The starting design is an antibody Fv that sits against a luciferase domain-containing protein from Actinomycetes, using loops of both its heavy chain (HC) and its light chain (LC).

Target: MLNLPRREGAAPRVFGPAPHGQGSQISPIMIQEELWERMRALPYVYMAPTLVSVPHARALFLPEGIGTGPAAAFQRGREWGHIHPHHDGSLHVTLPPEAEAEVIAAGWGVHHPVQDVTLVYGPRNSEELETVWQIVQTSYRYAIGAK

Starting design: VH: EVQLVESGGGLVQPGGSLRLSCAASGFTFSFRWMNWVRQAPGKGLEWVGEIEYDKKGYTTHYAESVKGRFTISRDDSKNSLYLQMNSLKTEDTAVYYCARDGWDYSPSSGPYITMYPWGQGTTVTVSS VL: DIVMTQTPLSLSVTPGQPASISCKSSQSLQLVPGITELNWVLQKPGQSPQRLIYEVSNRASGVPDRFSGSGSGTDFTLKISRVEAEDVGVYYCMQDRGNPTFGQGTKLEIK

Modelled complex:
């Protein structure tokens, strides 16, 4: 059990499915950048142009042969997650099914209507940043194959 | 409350077969990674095998000592895990536990997976 | 399979005194920098195994802070700073870098 706290307030507006993203309650830019700095510092993670998202989305990859994660942990090729541009600030990540169910039940995201990925709402403040970071770490561990 | 309860143990002769069950409750069983672990009398723990999910369905992995003789399966509609044991040997005598791979969280270290919880075990005795 | 070797196999400790258990693996348990798949499991008398330490040094929920884990690569240590009567049981190191394997176990008794 990830024991996620319930996200406060109404769910943000989600647009899509093409492109799929967050349209209200946008994460403050300083919070988005703190989240990004944590994400890009994960071991072996590298940034490259997204294979699946919009221009200016910042996508994260694992090199071939790194980790033992299943194919389901990747969106396309070795891309496991990305953060959308600043006007959106939400994320698409991969999660194990039970973890995604907890994320959705606690109000932190929705399943993509077409693809097998989770939209995670951008954090609005420092407390929410820690919860979203927990979700991102879960996605990373899924991709790396950590048990 | 998360619980796992093993059943189906008993006395069986070498070369015989036995089917163990593990009933799960208190969590969403579907797609959970599950393990069988055994403990011979007076000995340590030995992993027997696992059943895990990916997008292609469930896959199984086994310890070399049981490969080809034991089969792990599950029925998600019944929240149940199974271990079919064939061609039993005296060295298969043990208490058999089922255990879940479970996500947990620590504020200091973040999310992690541990083998938790474990059932109470069911005893298999292979003797002539 | 990765072989896990524990020493000692038995400990007898006066209450309030420290205890230390060594675990060595036949190959590195590091998956990536910062993630090493070494765990400790406790089996109290008459009970099922229970989680204790994950990823070398992190205490599972509800585990007292007198338990600590350390090590890297192939060499790992579990320490109990002040042994209490409730700490009796058999301690196993376990790796899940590959197919899970356990050490032989270390039986802790109160002297």
């Amino acid at each position: 059990m990830l024991n996620l706290p319930r996200r406060e307030g109404a769910a943000p507006r989600v647009f899509g499915p093409a492109p799929h993203g967050q349209g209200s309650q946008i994460s403050p830019i300083m919070i988005q950048e703190e989240l990004w700095e944590r994400m890009r510092a994960l071991p072996y993670v590298y940034m490259a142009p997204t294979l699946v998202s919009v221009p200016h989305a910042r996508a994260l990859f694992l090199p071939e042969g790194i980790g033992t994660g299943p194919a389901a942990a990747f969106q396309r090729g070795r891309e496991w997650g990305h953060i959308h541009p600043h006007h959106d600030g939400s994320l698409h990540v991969t999660l194990p099914p039970e973890a995604e169910a907890e994320v959705i039940a606690a109000g932190w995201g929705v399943h993509h209507p077409v693809q097998d990925v989770t939209l995670v709402y951008g954090p609005r403040n420092s407390e929410e940043l820690e919860t979203v970071w927990q979700i991102v770490q879960t996605s990373y561990r899924y991709a790396i194959g950590a048990k | 409350e998360v619980q796992l309860v093993e059943s189906g143990g008993g006395l069986v002769q070498p070369g015989g077969s036995l089917r163990l069950s593990c009933a799960a409750s208190g969590f969403t069983f579907s797609f959970r990674w599950m393990n069988w672990v055994r403990q011979a009398p007076g000995k340590g723990l030995e992993w027997v095998g696992e059943i895990e999910y990916d997008k292609k369905g469930y896959t199984t992995h086994y310890a070399e000592s049981v490969k080809g003789r034991f089969t792990i399966s599950r029925d998600d509609s019944k929240n149940s895990l199974y271990l079919q044991m064939n061609s039993l040997k005296t060295e298969d005598t043990a208490v058999y536990y089922c255990a879940r791979d479970g996500w947990d969280y620590s504020p200091s270290s973040g999310p992690y997976i541990t083998m938790y919880p474990w059932g109470q075990g069911t005893t298999v005795t292979v003797s002539s | 399979d990765i072989v896990m070797t524990q020493t000692p196999l038995s400990l007898s400790v006066t209450p309030g005194q420290p205890a230390s258990i060594s675990c060595k693996s036949s190959q590195s348990l590091q998956l990536v920098p910062g993630i090493t798949e070494l765990n400790w499991v406790l089996q109290k008398p008459g009970q099922s195994p229970q989680r204790l330490i994950y990823e070398v040094s992190n205490r599972a929920s509800g585990v007292p802070d007198r338990f600590s884990g350390s090590g890297s690569g192939t060499d790992f240590t579990l320490k109990i700073s002040r042994v209490e009567a409730e700490d009796v049981g058999v301690y196993y190191c376990m790796q899940d870098r590959g197919n899970p394997t356990f050490g032989q176990g270390t039986k802790l008794e109160i002297k």

None of these binders has been made or assayed; structures and binding effects alike are predictions. Numbering is sequential along each chain, and residues without an HC or LC label belong to the target.

CDR-H1 lies against the helical residues P97 and E98, while CDR-H3 spans the target's N-terminus and the helix carrying Q134, T138 and R141. CDR-L1 covers the P43 and Y44 loop and the C-terminal stretch ending at K147. Each round is compared with the reference, the best design so far.

## Round 1

What does LC L31->F do in CDR-L1?

Result: The replacement is computed to be highly unfavorable. The leucine rests against G67, I144 and A146, whereas the phenylalanine variant has no reliable pose. A rigid ring may not fit this space.

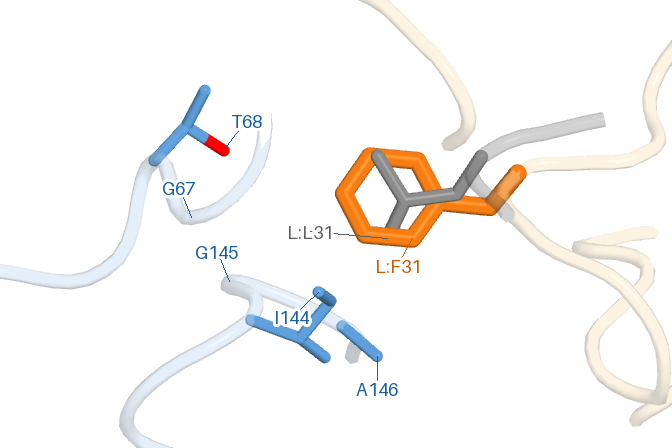
LC L31->F near G67, I144 and A146, with the old side chain gray, the new one orange and target residues blue. Throughout, dashed lines are the polar contacts of just the one model drawn; the text follows the consensus of the predictions, so the two can differ.

## Round 2

How does the neighboring LC V32->W fare?

Result: This variant is far less likely to bind, by the model. Valine nestles among P43, Y44 and I144. With tryptophan the antibody cannot be placed confidently, perhaps because the indole overfills this hydrophobic patch.

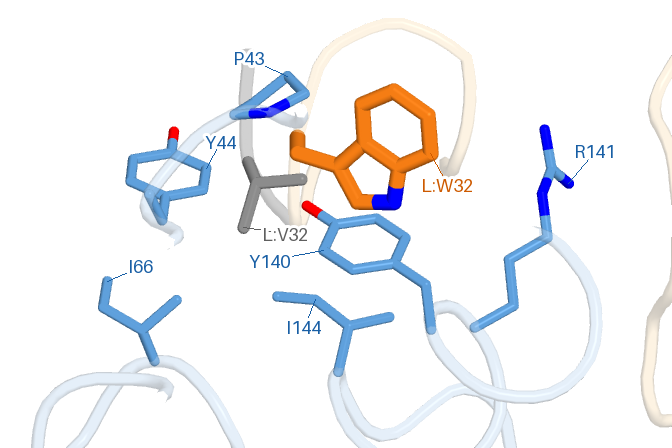
LC V32->W beside P43, Y44 and I144.

## Round 3

What follows from the CDR-L1 charge reversal LC E37->R?

Result: The predicted effect is strongly negative. Glutamate hydrogen-bonds to the backbone of K147, and arginine yields no dependable complex. Its extra length and positive charge may both suit the site poorly.

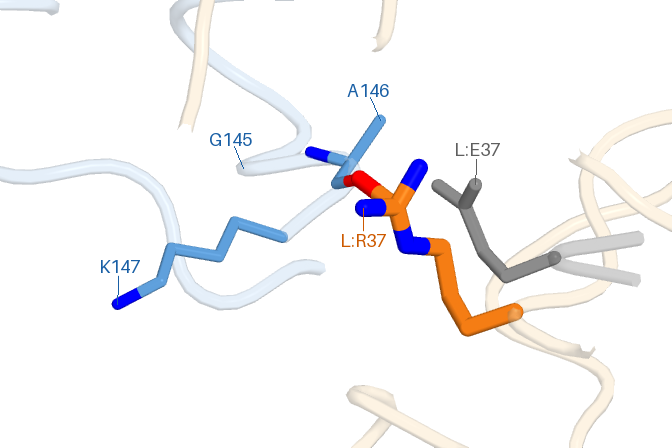
LC E37->R with G145, A146 and K147.

## Round 4

What happens with HC R32->F in CDR-H1?

Result: It is favored by the calculation and becomes the reference. A salt bridge to E98 gives way to packing against the same residue. HC F31 gains contact with A101 and HC Y105 with A99, while HC W103 loses T138 and LC P33 loses P43. Broader packing around E98 may outweigh the lost charge pair.

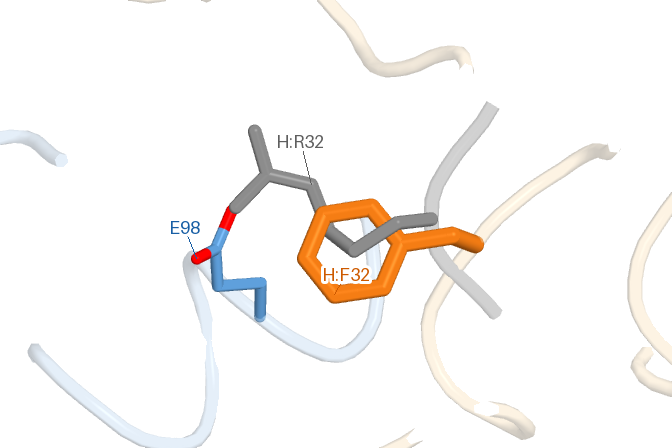
HC R32->F next to E98.

## Round 5

Does adding a hydroxyl, through HC F32->Y, matter?

Result: The predicted effect is about neutral, so phenylalanine stays. Tyrosine keeps the packing against E98 and adds a hydrogen bond to it, which may only repay the cost of stripping water from both groups.

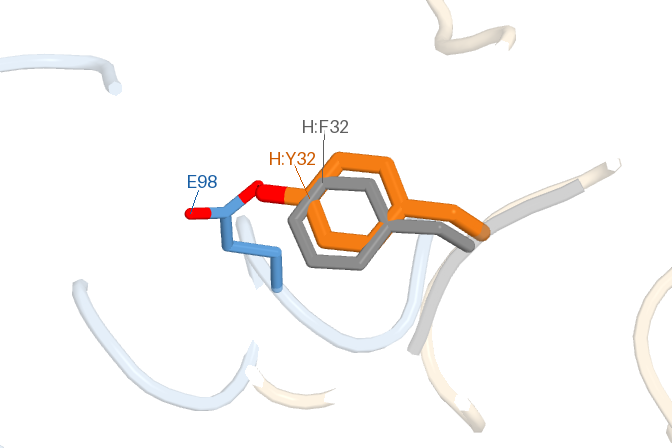
HC F32->Y next to E98.

## Round 6

What comes of HC E52->D in CDR-H2?

Result: The variant is expected to be a much weaker binder. Glutamate only grazes P70, yet the shorter aspartate leaves no trustworthy pose. That faint contact does not explain so large an effect.

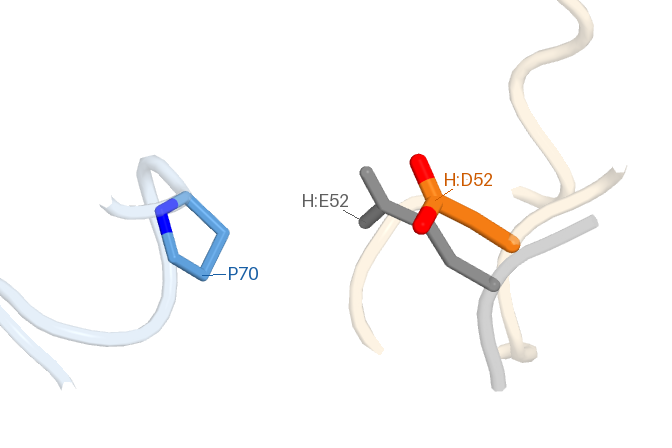
HC E52->D near P70.

## Round 7

How does LC D96->R in CDR-L3 compare?

Result: It is computed to be highly favorable and is carried forward. Both side chains lie against K147, and arginine brings a like charge close to it, which would ordinarily repel. However, the pose shifts: HC E52 forms a salt bridge with K147, and HC W103 gains a backbone hydrogen bond to E98. Losses include the HC Y53 hydrogen bond to Y142 and the HC K55 salt bridge to D116. The benefit may come from the rearrangement as a whole.

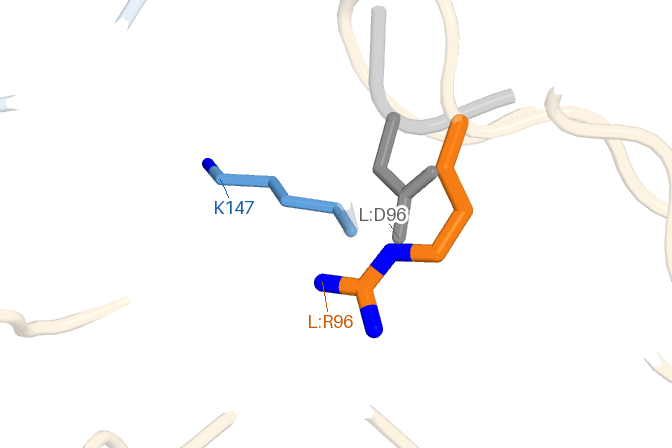
LC D96->R beside K147.

## Round 8

What is the effect of HC I113->T in CDR-H3?

Result: Predicted binding hardly changes, and the reference stands. Threonine, like isoleucine, leans on K147, suggesting that a smaller, more polar group suffices. Elsewhere, the salt bridge from HC K55 to D116 returns as that from HC E52 to K147 goes.

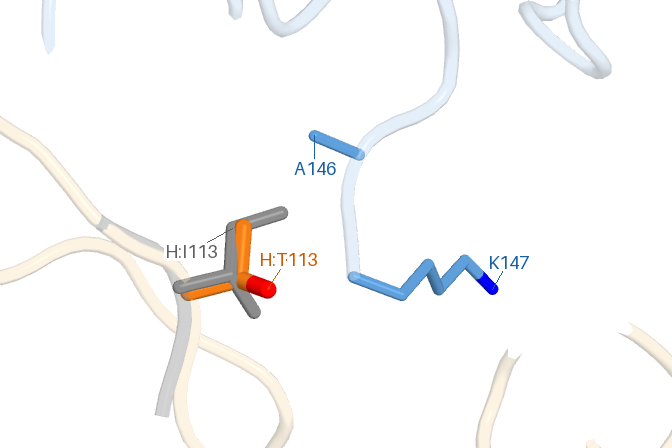
HC I113->T with A146 and K147.

## Round 9

Where does LC P33->L in CDR-L1 lead?

Result: The calculation strongly disfavors it. Proline sits against P43 and Y44, while leucine gives no convincing placement. The proline ring may hold the loop in a shape that matches this patch.

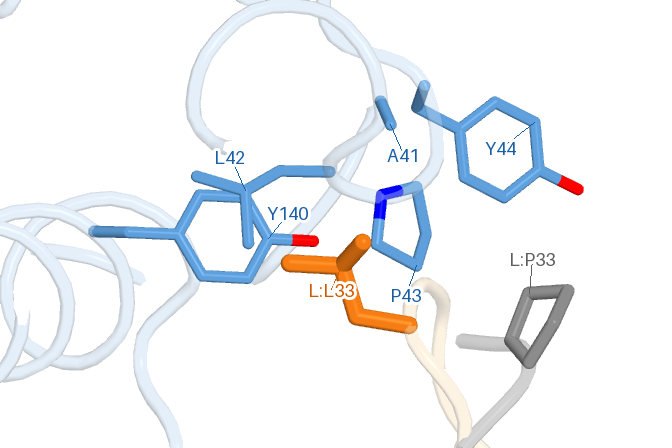
LC P33->L near P43 and Y44, with the variant laid onto the earlier design's pose.

## Round 10

What about HC P111->V in CDR-H3?

Result: Binding is far less likely, by the model. Proline packs against Q137 and T138 and makes a backbone hydrogen bond to R141; valine only packs against R141. HC W103 also loses its backbone hydrogen bonds with M1 and E98, suggesting that the disturbance spreads along the loop.

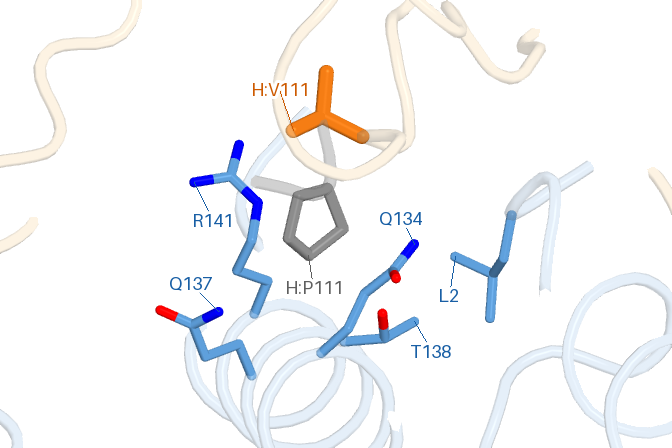
HC P111->V among Q137, T138 and R141.

## Round 11

How does the shorter acid in LC E37->D perform?

Result: A much weaker binder is expected. Glutamate lies along A146 and K147 and hydrogen-bonds to the K147 backbone, but aspartate scarcely reaches K147. LC I35 also loses A146, and HC E52 its salt bridge. Since the charge is unchanged, reach appears to matter.

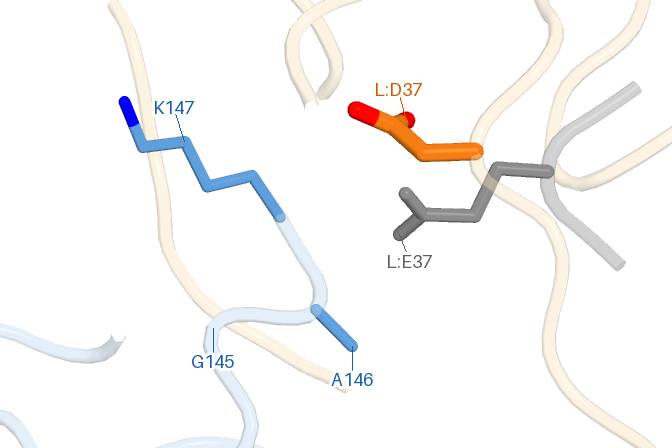
LC E37->D with G145, A146 and K147.

## Round 12

What does LC E55->R do in CDR-L2?

Result: It is computed to be very unfavorable. Glutamate forms a salt bridge with R141, and the arginine variant has no reliable pose. Turning that attraction into repulsion is the likely cause.

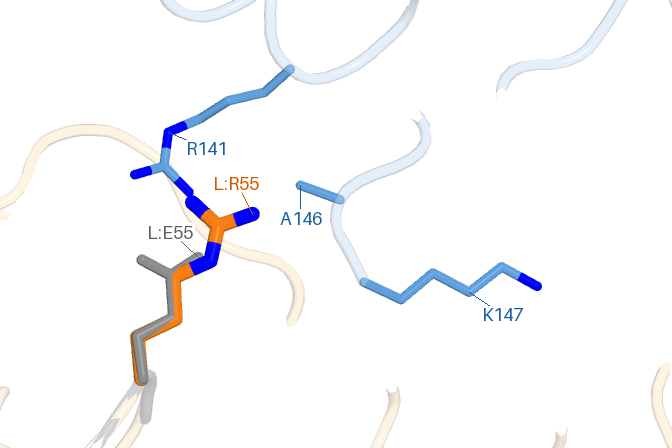
LC E55->R near R141, with the variant laid onto the earlier design's pose.

## Round 13

How does HC P111->A fare?

Result: The predicted effect is large and negative. Proline's contacts with Q137, T138 and R141 dwindle to a light touch on R141. The pose shifts, and HC W103 loses the same hydrogen bonds as with valine. Both replacements point to a need for proline's ring and constrained backbone.

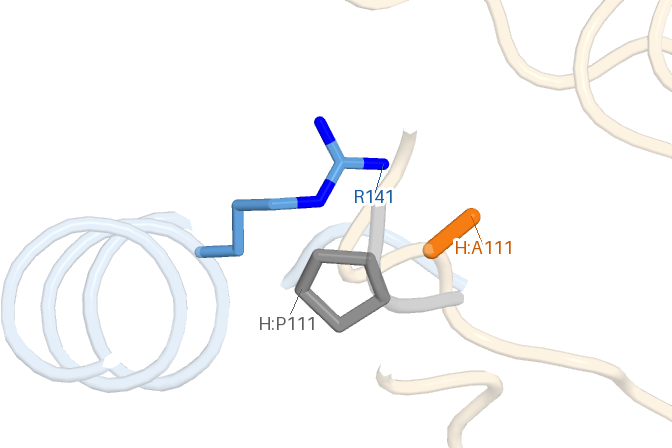
HC P111->A near R141, with the old binder laid onto the new pose.

## Round 14

What does LC L31->F do in the current reference?

Result: It is again heavily disfavored by the calculation. Leucine contacts I144 and A146, and phenylalanine leaves the pose uncertain. Seeing this in two backgrounds suggests a local problem of fit.

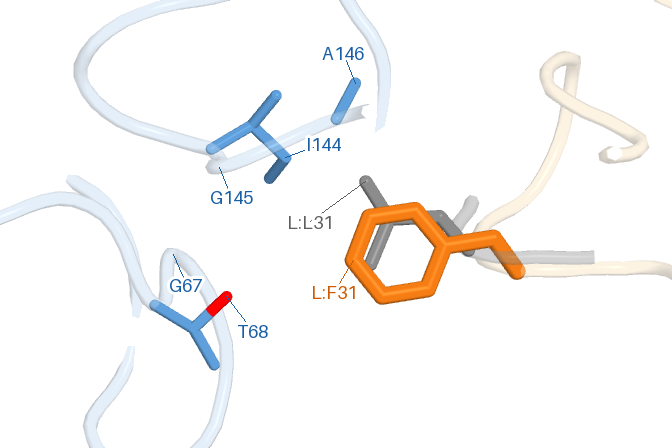
LC L31->F near G67, I144 and A146.

## Round 15

What happens when LC R96->L removes the charge beside K147?

Result: The variant is expected to be a weaker binder, so arginine stays. Leucine still touches K147, but HC E52 loses its salt bridge there while HC Y53 and HC K55 regain Y142 and D116. The same exchange is neutral in round 8, so these contacts do not fully explain the drop.

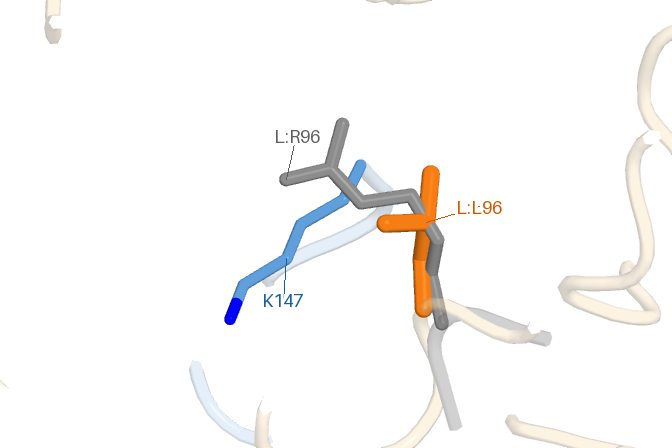
LC R96->L beside K147.

## Round 16

How does LC E37->M compare?

Result: It is about equally likely to bind, by the model, and glutamate is retained. Methionine gives up the hydrogen bond but still lies along A146 and K147, though LC I35 loses A146. Together with the aspartate and arginine variants, this suggests that suitable length counts for more than negative charge.

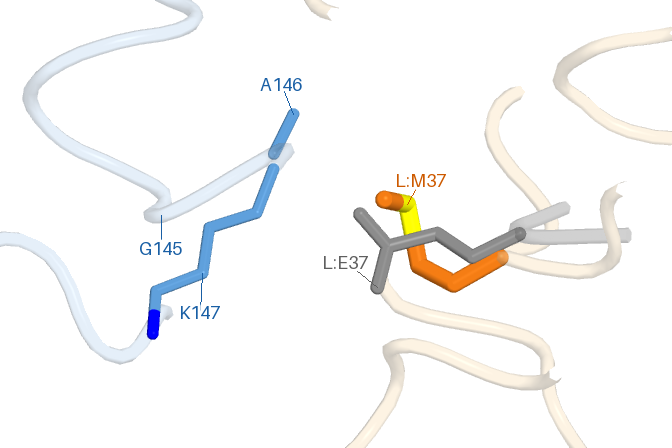
LC E37->M with G145, A146 and K147.

## Round 17

What follows from HC W33->D in CDR-H1?

Result: The predicted effect is positive, and the variant becomes the reference. Tryptophan only brushes Y142 and K147, and aspartate makes no lasting target contact. HC Y53 regains its hydrogen bond to Y142, HC K55 pairs with D116 and HC K56 meets P70, while HC E52 loses its salt bridge and HC W103 loses Y142. Removing bulk may let CDR-H2 settle, although the new charge could also contribute.

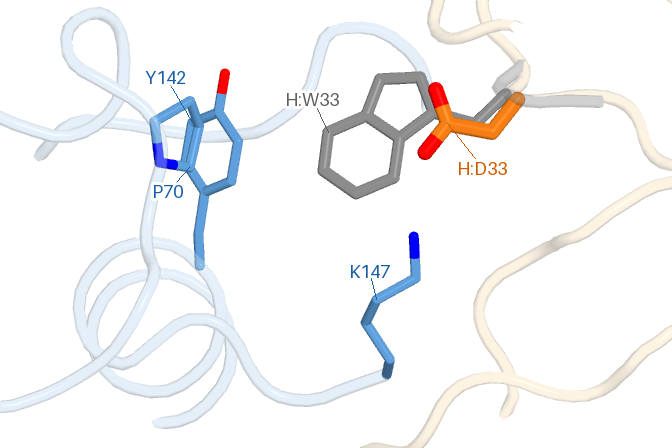
HC W33->D with P70, Y142 and K147.

## Which design ranks highest?

The design carrying HC R32->F / HC W33->D / LC D96->R is expected to be a much stronger binder than the start. Its interface is confidently predicted and includes a salt bridge from HC E50 to K147.

Final design: VH: EVQLVESGGGLVQPGGSLRLSCAASGFTFSFFDMNWVRQAPGKGLEWVGEIEYDKKGYTTHYAESVKGRFTISRDDSKNSLYLQMNSLKTEDTAVYYCARDGWDYSPSSGPYITMYPWGQGTTVTVSS VL: DIVMTQTPLSLSVTPGQPASISCKSSQSLQLVPGITELNWVLQKPGQSPQRLIYEVSNRASGVPDRFSGSGSGTDFTLKISRVEAEDVGVYYCMQRRGNPTFGQGTKLEIK

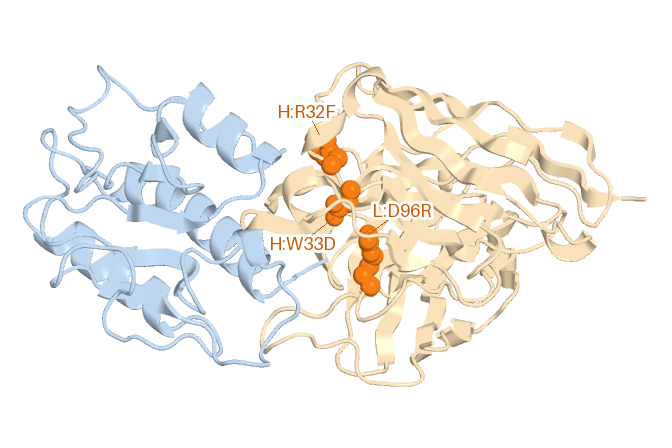
The final complex, with the target pale blue, the binder pale orange and side chains that differ from the start as orange spheres.

## What does this target want from a binder?

The predictions favor compact hydrophobic side chains, LC L31, LC V32 and LC P33, over P43, Y44, I144 and A146. The R141 helix is best met by proline at HC 111 and an acid at LC 55. Around K147, they favor arginine at LC 96 and the reach of glutamate or methionine at LC 37, while HC 113 accepts isoleucine or threonine. They also prefer an aromatic ring at HC 32 against E98, and aspartate over tryptophan at HC 33.

By the model, the things to avoid are large rings at LC 31 and LC 32, arginine at LC 37 or LC 55, shortening LC E37 or HC E52, and replacing LC P33 or HC P111.